Editing a minibinder against a Streptomyces VOC family protein

The target is a VOC family protein from Streptomyces.

Target sequence: MSVELTHLTLYSDDPVSLARFWAAVFTKSVTQDQGPAPRPRVVFEEGRRPEVLYFEGPRAGHLSGSGAMLGIQSETGTLAQEVARLIGLGALIVVEEKGVEGLPKVTMSDPGGNQFSVVPGKEEQIDWERAREAESKELTSGTATAVIIVPDEEPGSLHDRDLSGFVM

Starting binder sequence: SRSFFSSLSPSEREIKFIIFKNISKVLFGGDDDEEILRILEEMSEETYKAVLRAYRRRNRRRRR

Folding the sequences together gives this model.
């Protein structure tokens, strides 16, 4: 026995405007279902999970802060690039923090006041993990204390400049 | 002697640059890259967090 994630519903005082925001985030169009109470929606390709995002007005009995929060990741871009793009679409920055396994995460708010997370892009995550592995091995090996001395008119190792943080 | 910003990894510096540039544009009207970098290089972590709090407080008051 198995279940599938078929849809998510987001709530807003202005569901059409919120739908337009999320359509732009995913590079999709807003469509509308053909029922007696049609809702704006963003439909993904067949086989994707979720298959659709629905957008509705506020409902009596809907608990604010349901505890669920969307997470998104750029397939080819960086976290910084995606955050910049989302700001341009009208999202607001809420907090910057460390997420899963110490990777960076930015929490943002959509125009409807729903919070969501942006995490490092797929390729970017590989680079972050490599950098953290290199840092860990450097600390355990004891060879990581090289000071990078900026060259000037006096070549040699007698300079008193401290350029810590550029450990190889 | 090392600043908060310069002690960050390159990727963390990039993220904070984008965040602070956006906040600076909203709060102070300025978003020149070289000026933003200069300010960040001198900023304490405490001041950075205080600016973020001021930004979030302003956005709550403007929310409709």
């Amino acid at each position: 026995m198995s279940v599938e994630l078929t849809h998510l519903t987001l709530y807003s005082d202005d569901p059409v405007s919120l739908a337009r925001f999320w359509a732009a985030v995913f590079t999709k169009s807003v469509t509308q279902d053909q029922g007696p109470a049609p809702r704006p929606r963003v439909v993904f390709e067949e086989g994707r999970r979720p298959e659709v995002l629905y957008f509705e007005g506020p409902r009596a009995g809907h608990l604010s802060g349901s505890g669920a929060m969307l997470g998104i990741q750029s397939e080819t871009g960086t976290l910084a690039q995606e955050v910049a793009r989302l700001i341009g679409l009208g999202a607001l920055i809420v907090v910057e923090e460390k997420g899963v396994e110490g990777l960076p995460k930015v929490t943002m708010s959509d125009p409807g006041g729903n919070q969501f997370s942006v995490v490092p892009g797929k390729e970017e995550q590989i680079d972050w993990e490599r950098a953290r592995e290199a840092e860990s091995k450097e600390l355990t090996s004891g060879t990581a204390t090289a000071v990078i001395i900026v060259p000037d008119e006096e070549p040699g190792s007698l300079h008193d400049r401290d350029l810590s943080g550029f450990v190889m | 002697s090392r600043s908060f910003f310069s002690s960050l990894s390159p990727s963390e510096r990039e993220i904070k640059f984008i965040i602070f540039k956006n906040i600076s544009k909203v709060l102070f009207g300025g978003d020149d890259d070289e000026e933003i970098l200069r300010i960040l290089e001198e900023m304490s972590e405490e001041t950075y967090k205080a600016v973020l709090r001021a930004y979030r407080r302003r956005n709550r008051r403007r929310r409709r």

Every structure and outcome here is a prediction, and none rests on a binding measurement.

1. Q: What does R2->E + E12->F do? The binder's R2 lies in a loop with no lasting target contact, while E12, in helix 1, forms a salt bridge with target K98 and rests against target W128.

A: The design ranks lower, so the starting binder remains the reference, the best design so far. The binder shifts, E2 stays free, and F12 meets target P104 in place of the old partners. Losing the charge pair is the likely cost, though the two edits are not separated.

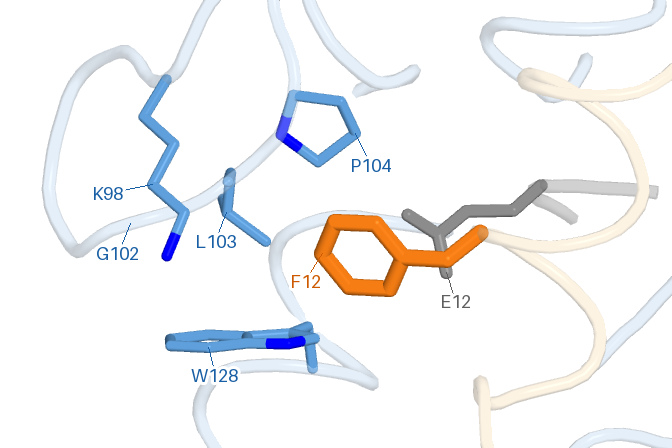
E12->F near target K98, P104 and W128, with the old side chain gray, the new one orange and target residues blue. Throughout, dashed lines are the polar contacts of just the one model drawn; the text follows the consensus of the predictions, so the two can differ.

2. Q: How does K16->H fare? K16, in binder helix 1, lies against target E96 and forms a salt bridge with it.

A: It ranks lower, and the binder can no longer be placed reliably. Histidine is shorter than lysine and mostly uncharged at neutral pH, so it probably makes a poor partner for the target's glutamate.

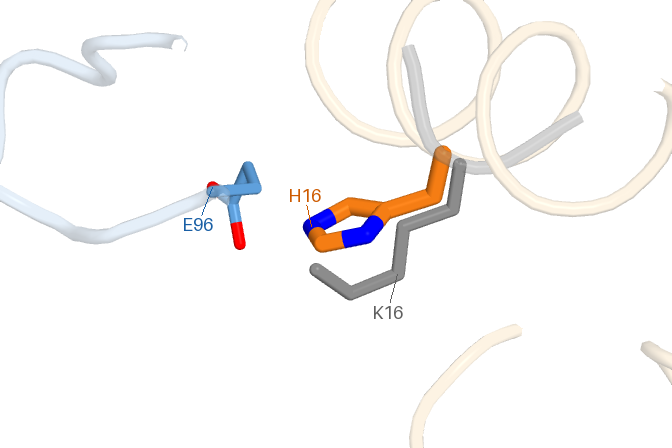
K16->H beside target E96.

3. Q: What comes of I18->L + R63->K? The binder's I18, in helix 1, touches target A84, and R63, at the end of helix 3, has no stable partner.

A: The pair ranks lower. L18 reaches target V83, A84 and I87, and K63 stays free. As the binder moves, its K16 stops lying against target E96 and its R56 trades target V94 for V95. Leucine's shape may disturb the fit nearby, offsetting its wider reach.

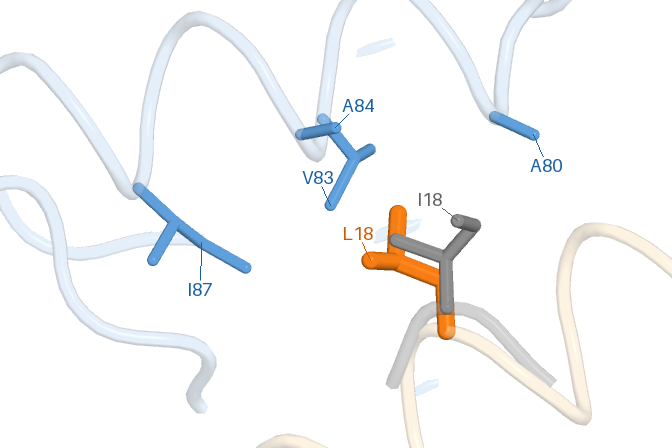
I18->L with target A80, V83, A84 and I87.

4. Q: What happens with I15->W? In binder helix 1, I15 nestles against target L79, A80 and V106.

A: The rank falls sharply, and no dependable binding arrangement emerges. The site is hydrophobic, but tryptophan's rigid double ring is probably too bulky for it.

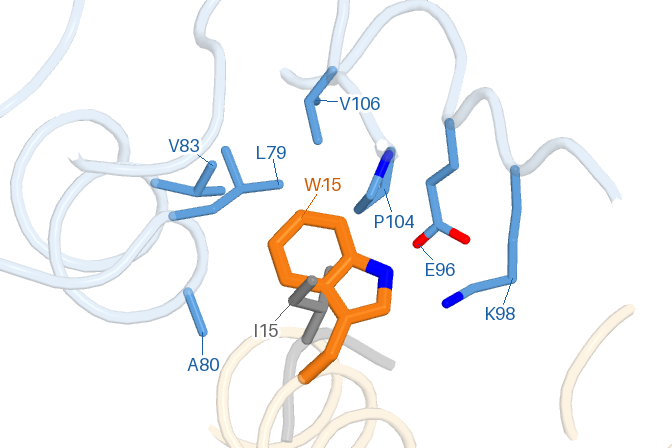
I15->W among target L79, A80, P104 and V106.

5. Q: And I15->N + I18->F? The binder's I15 contacts target L79, A80 and V106, and its I18, a helical turn away, contacts target A84.

A: This variant ranks far lower, with its position on the target uncertain. Asparagine brings a polar amide to a nonpolar patch, and phenylalanine may crowd the target helix. Either or both could be responsible.

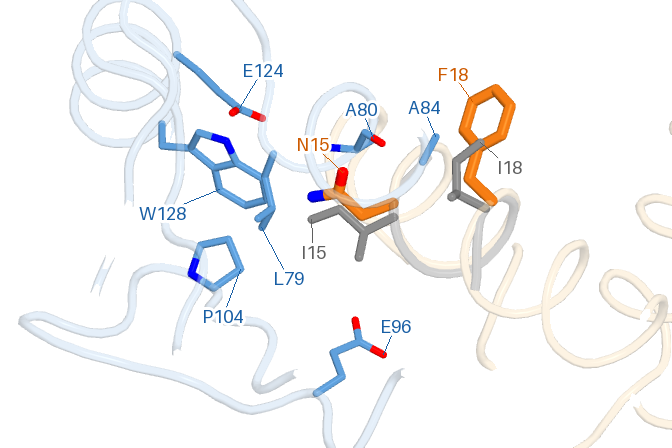
I15->N + I18->F laid onto the earlier pose, near target L79, A80 and A84.

6. Q: What is the effect of E12->D? The binder's E12 pairs with target K98 and touches target W128.

A: The design ranks lower. The binder shifts and D12 holds neither contact. Aspartate keeps the charge but is one carbon shorter, which suggests that reach matters here. As in round 1, losing the K98 bridge accompanies a lower rank.

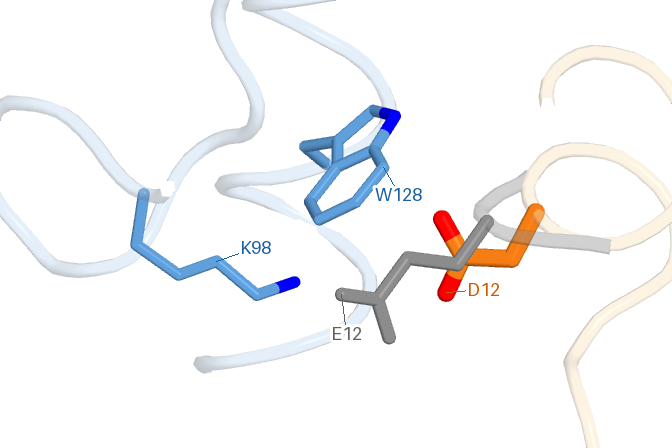
E12->D with target K98 and W128.

7. Q: Where does I15->L + R60->E land? The binder's I15 sits against target L79, A80 and V106, while R60, in helix 3, makes no regular target contact.

A: It ranks higher and becomes the reference, with both edits carried forward. The binder adjusts, and L15 keeps the old partners while adding target P104. Leucine branches farther from the backbone and may fill this hollow better. E60 has no partner, but a contribution from its charge cannot be excluded.

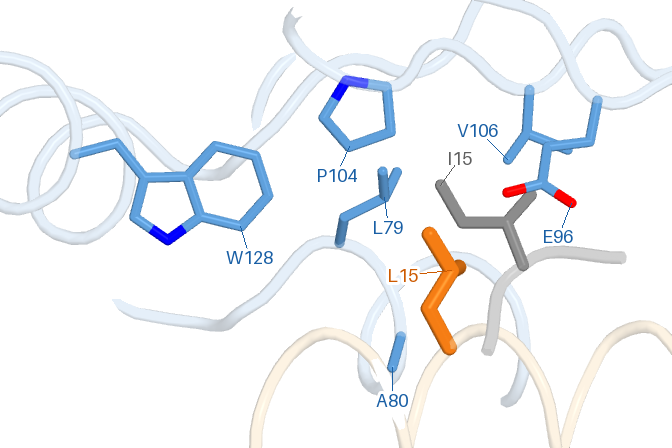
L15 replacing I15 among target L79, A80, P104 and V106.

8. Q: What does S11->M bring? S11, near the start of binder helix 1, touches only target W128.

A: This edit ranks far higher and gives the new reference. M11 extends across target P104, P120, E124 and W128. Its long, flexible, nonpolar side chain probably covers surface that serine cannot reach. Elsewhere, binder I18 picks up target A80, and binder E14 gains a hydrogen bond to target T78 while nearing the like-charged target E124.

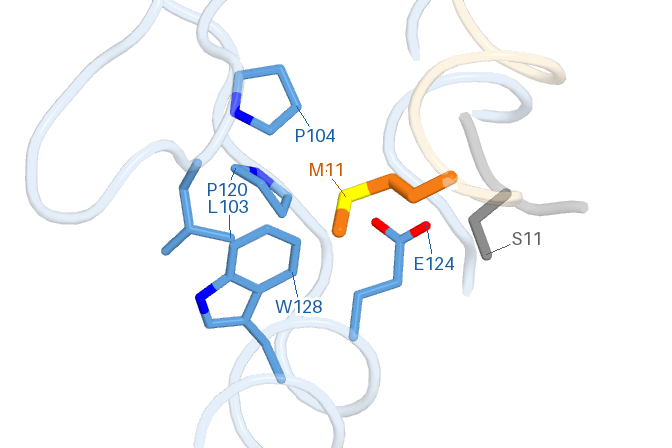
S11->M with target L103, P104, P120, E124 and W128.

9. Q: How does F5->Y + I18->V + L52->E compare? The binder's F5 is a loop residue without a lasting target contact, I18 rests on target A80 and A84, and L52, in helix 3, grazes target I93 and E96.

A: The variant ranks higher, and all three edits enter the reference. Y5 stays free, V18 adds target V83, and E52 lies near target E96, a normally unfavorable meeting of like charges. In the shifted pose, binder N22 touches target I93 and binder Y55 hydrogen-bonds to that residue's backbone. Binder Y48 loses its hydrogen bond to target E96, and binder R56 loosens from target V94. The smaller valine may let the helix settle better, but no edit can be credited alone.

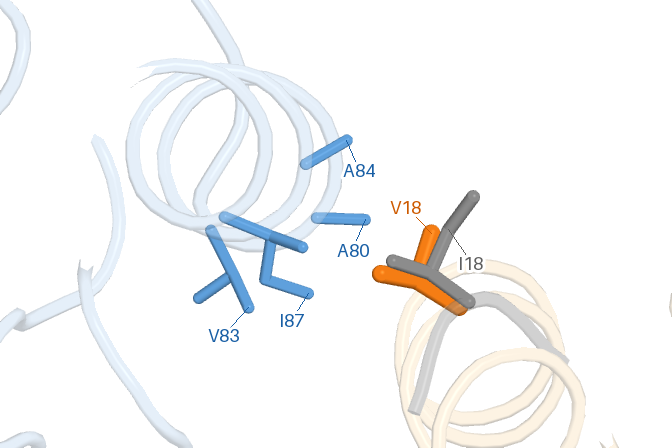
I18->V with target A80, V83, A84 and I87.

10. Q: What follows from M11->Q + E42->A + R56->Y? The binder's M11 now contacts target L103, P104, P120, E124 and W128. E42, in helix 2, has no steady partner, and R56, in helix 3, brushes target V94 and V95.

A: The combination ranks lower. Q11 touches only target D127 and W128, and A42 skims target F166. Y56 lies against target V94 and V95 and hydrogen-bonds to the backbone of target E96. With the binder displaced, its E12 loses the bridge to target K98 and nears the like-charged target E96, while its L15 swaps target E96 and V106 for W128. Polar glutamine may be a poor substitute for methionine, though the other edits cloud that reading.

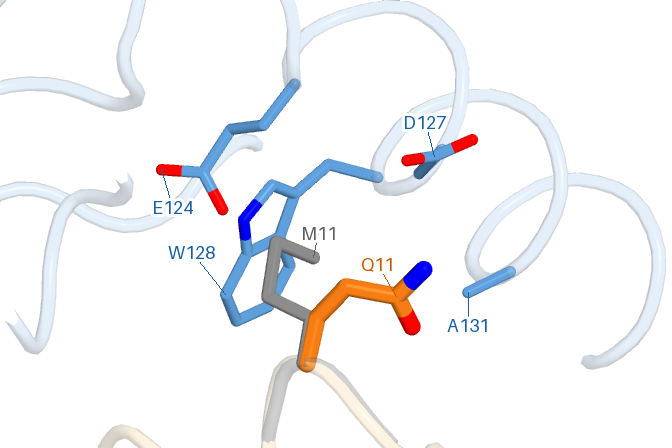
M11->Q near target E124, D127 and W128, with the old binder laid onto the new pose.

11. Q: What about A54->E + R56->Y? Both are in binder helix 3, where A54 makes no sustained target contact and R56 lightly touches target V94 and V95.

A: The rank is lower again. The binder shifts, E54 finds no partner, and Y56 makes the same strand contacts as in round 10. Those contacts do not explain the drop.

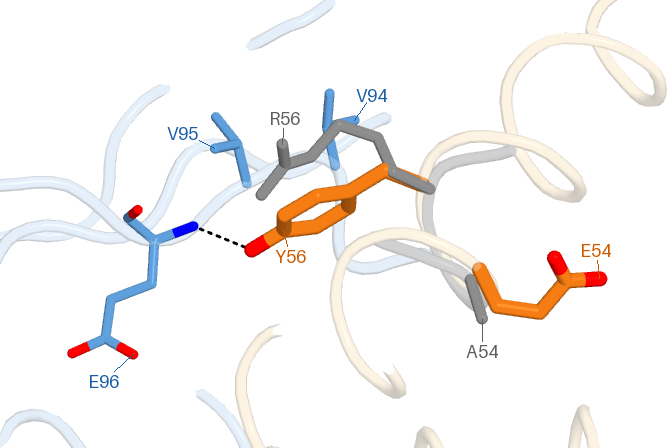
A54->E + R56->Y near target V94, V95 and E96.

12. Q: How does R56->Y do alone? The binder's arginine has only glancing contact with target V94 and V95.

A: It ranks lower by itself, even though Y56 rests on both valines and hydrogen-bonds to the backbone of target E96. The accompanying shift may cost more than these contacts return, or the acidic target may favor arginine's positive charge. This edit could account for the losses in rounds 10 and 11.

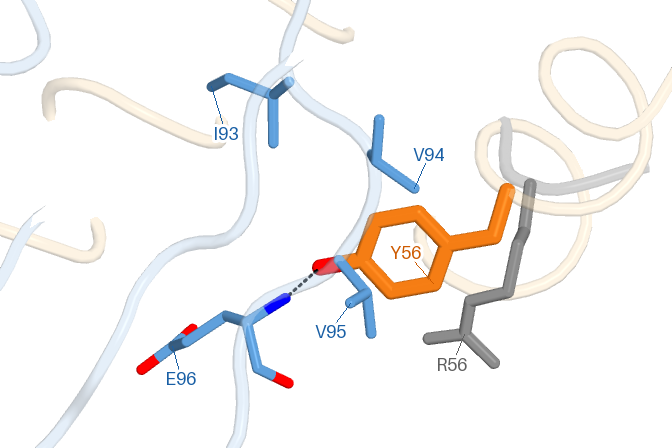
R56->Y with target I93, V94, V95 and E96, the old binder laid onto the new pose.

13. Q: What results from L15->Q + E52->D? The binder's L15 contacts target L79, A80, E96, P104 and V106, and its E52 sits near the like charge of target E96.

A: The design ranks far lower and has no trustworthy placement. Aspartate retains the charge at 52, so the polar amide at the largely hydrophobic site of 15 is the likelier cause.

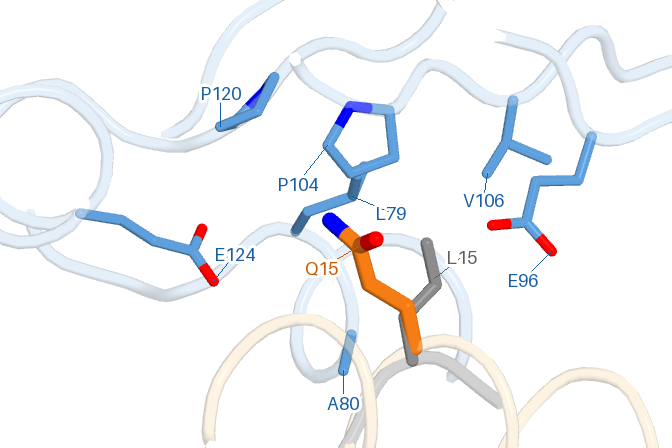
L15->Q laid onto the earlier pose, among target L79, A80, P104 and V106.

14. Q: How does P10->K + M11->Q + R56->Y turn out? P10, at the start of binder helix 1, has no steady target contact. M11 spans target L103, P104, P120, E124 and W128, and R56 grazes target V94 and V95.

A: Together they rank lower. K10 is unengaged, Q11 touches only target D127 and W128, and Y56 repeats its strand contacts. The binder moves, its L15 gains target W128, and its E14 leaves target T78 and A80. Because R56->Y ranks lower alone, glutamine's share of the loss remains unknown.

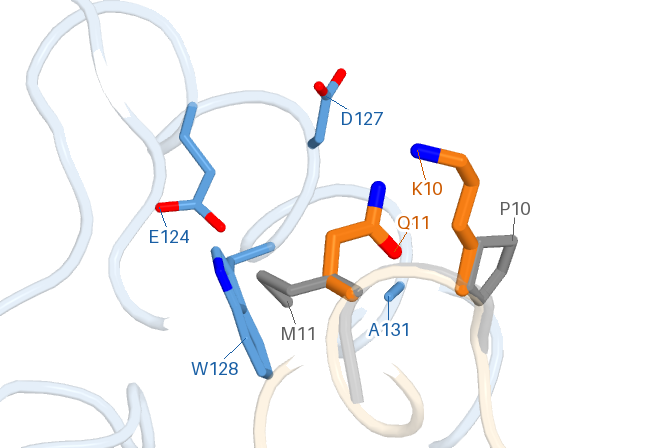
P10->K + M11->Q near target E124, D127 and W128, with the old binder laid onto the new pose.

15. Q: What does L15->Q do on its own? The binder's leucine sits among target L79, A80, E96, P104 and V106.

A: Far lower is the result, again with no reliable docking, so this edit suffices to explain round 13. Glutamine is close to leucine in size, which points to polarity: its amide would probably shed water without finding good hydrogen-bond partners.

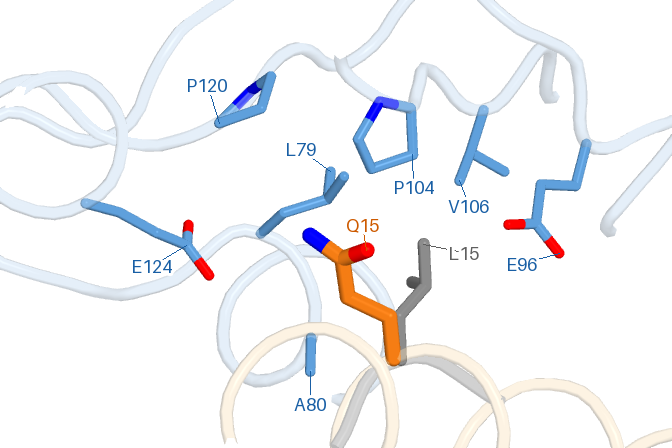
L15->Q laid onto the earlier pose, with target L79, A80, E96, P104 and V106.

16. Q: And P10->K alone? The binder's proline holds no regular contact with the target.

A: The rank is essentially unchanged, and the reference stays. K10 is also free. The binder shifts and its E14 loses target T78 and A80, hydrogen bond included, which suggests those contacts are dispensable.

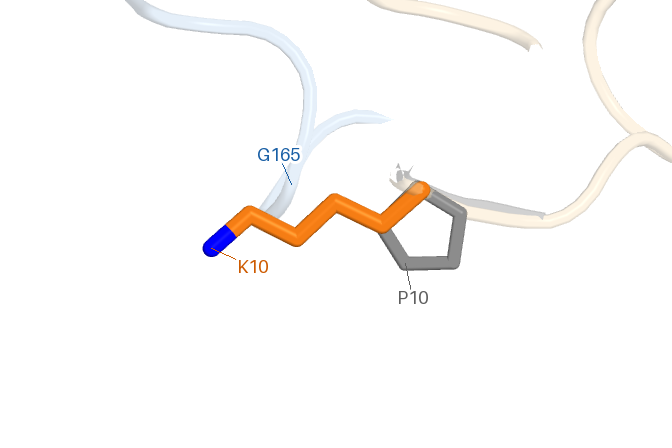
P10->K with target G165.

17. Q: What does R62->A change? R62, near the end of binder helix 3, has no lasting target partner.

A: The design ranks about level with the reference, and the edit is not kept. The pose moves, but A62 is likewise unengaged, so this side chain probably matters little to the interface.

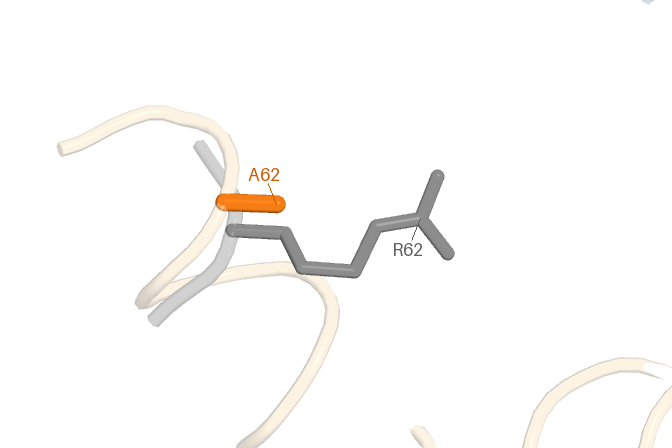
R62->A, with no target residue close enough to draw.

The best design overall is the reference from round 9, carrying F5->Y + S11->M + I15->L + I18->V + L52->E + R60->E. It ranks far higher than the start, and its interface is predicted with confidence.

Final binder sequence: SRSFYSSLSPMERELKFVIFKNISKVLFGGDDDEEILRILEEMSEETYKAVERAYRRRNERRRR

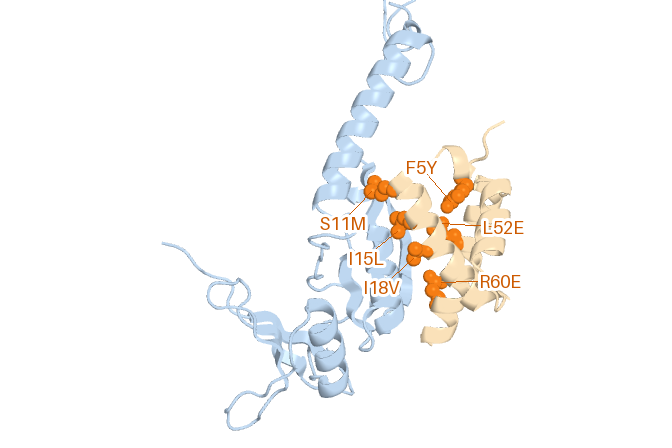
The final complex, with the target pale blue, the binder pale orange and side chains that differ from the start as orange spheres.

The predictions favor a binder whose helix 1 presents well-fitted nonpolar side chains. Position 11 does best with methionine, reaching the target patch around P104, P120 and W128. Position 15 favors a medium aliphatic residue such as leucine against target L79, A80, P104 and V106. Valine at 18 suits target A80, V83 and A84, although it was only tried alongside other edits. Beside this core, the predictions favor glutamate at 12 for target K98 and lysine at 16 for target E96.

Binder I19 and N22 also touch target I93, and binder Y55 and N59 hydrogen-bond to its backbone, but these positions were never varied. Binder positions 10 and 62 appear tolerant. The changes to avoid are bulky or polar residues at 15, replacements that break the salt bridges at 12 and 16, and tyrosine for arginine at 56, where added contacts come with a lower predicted rank.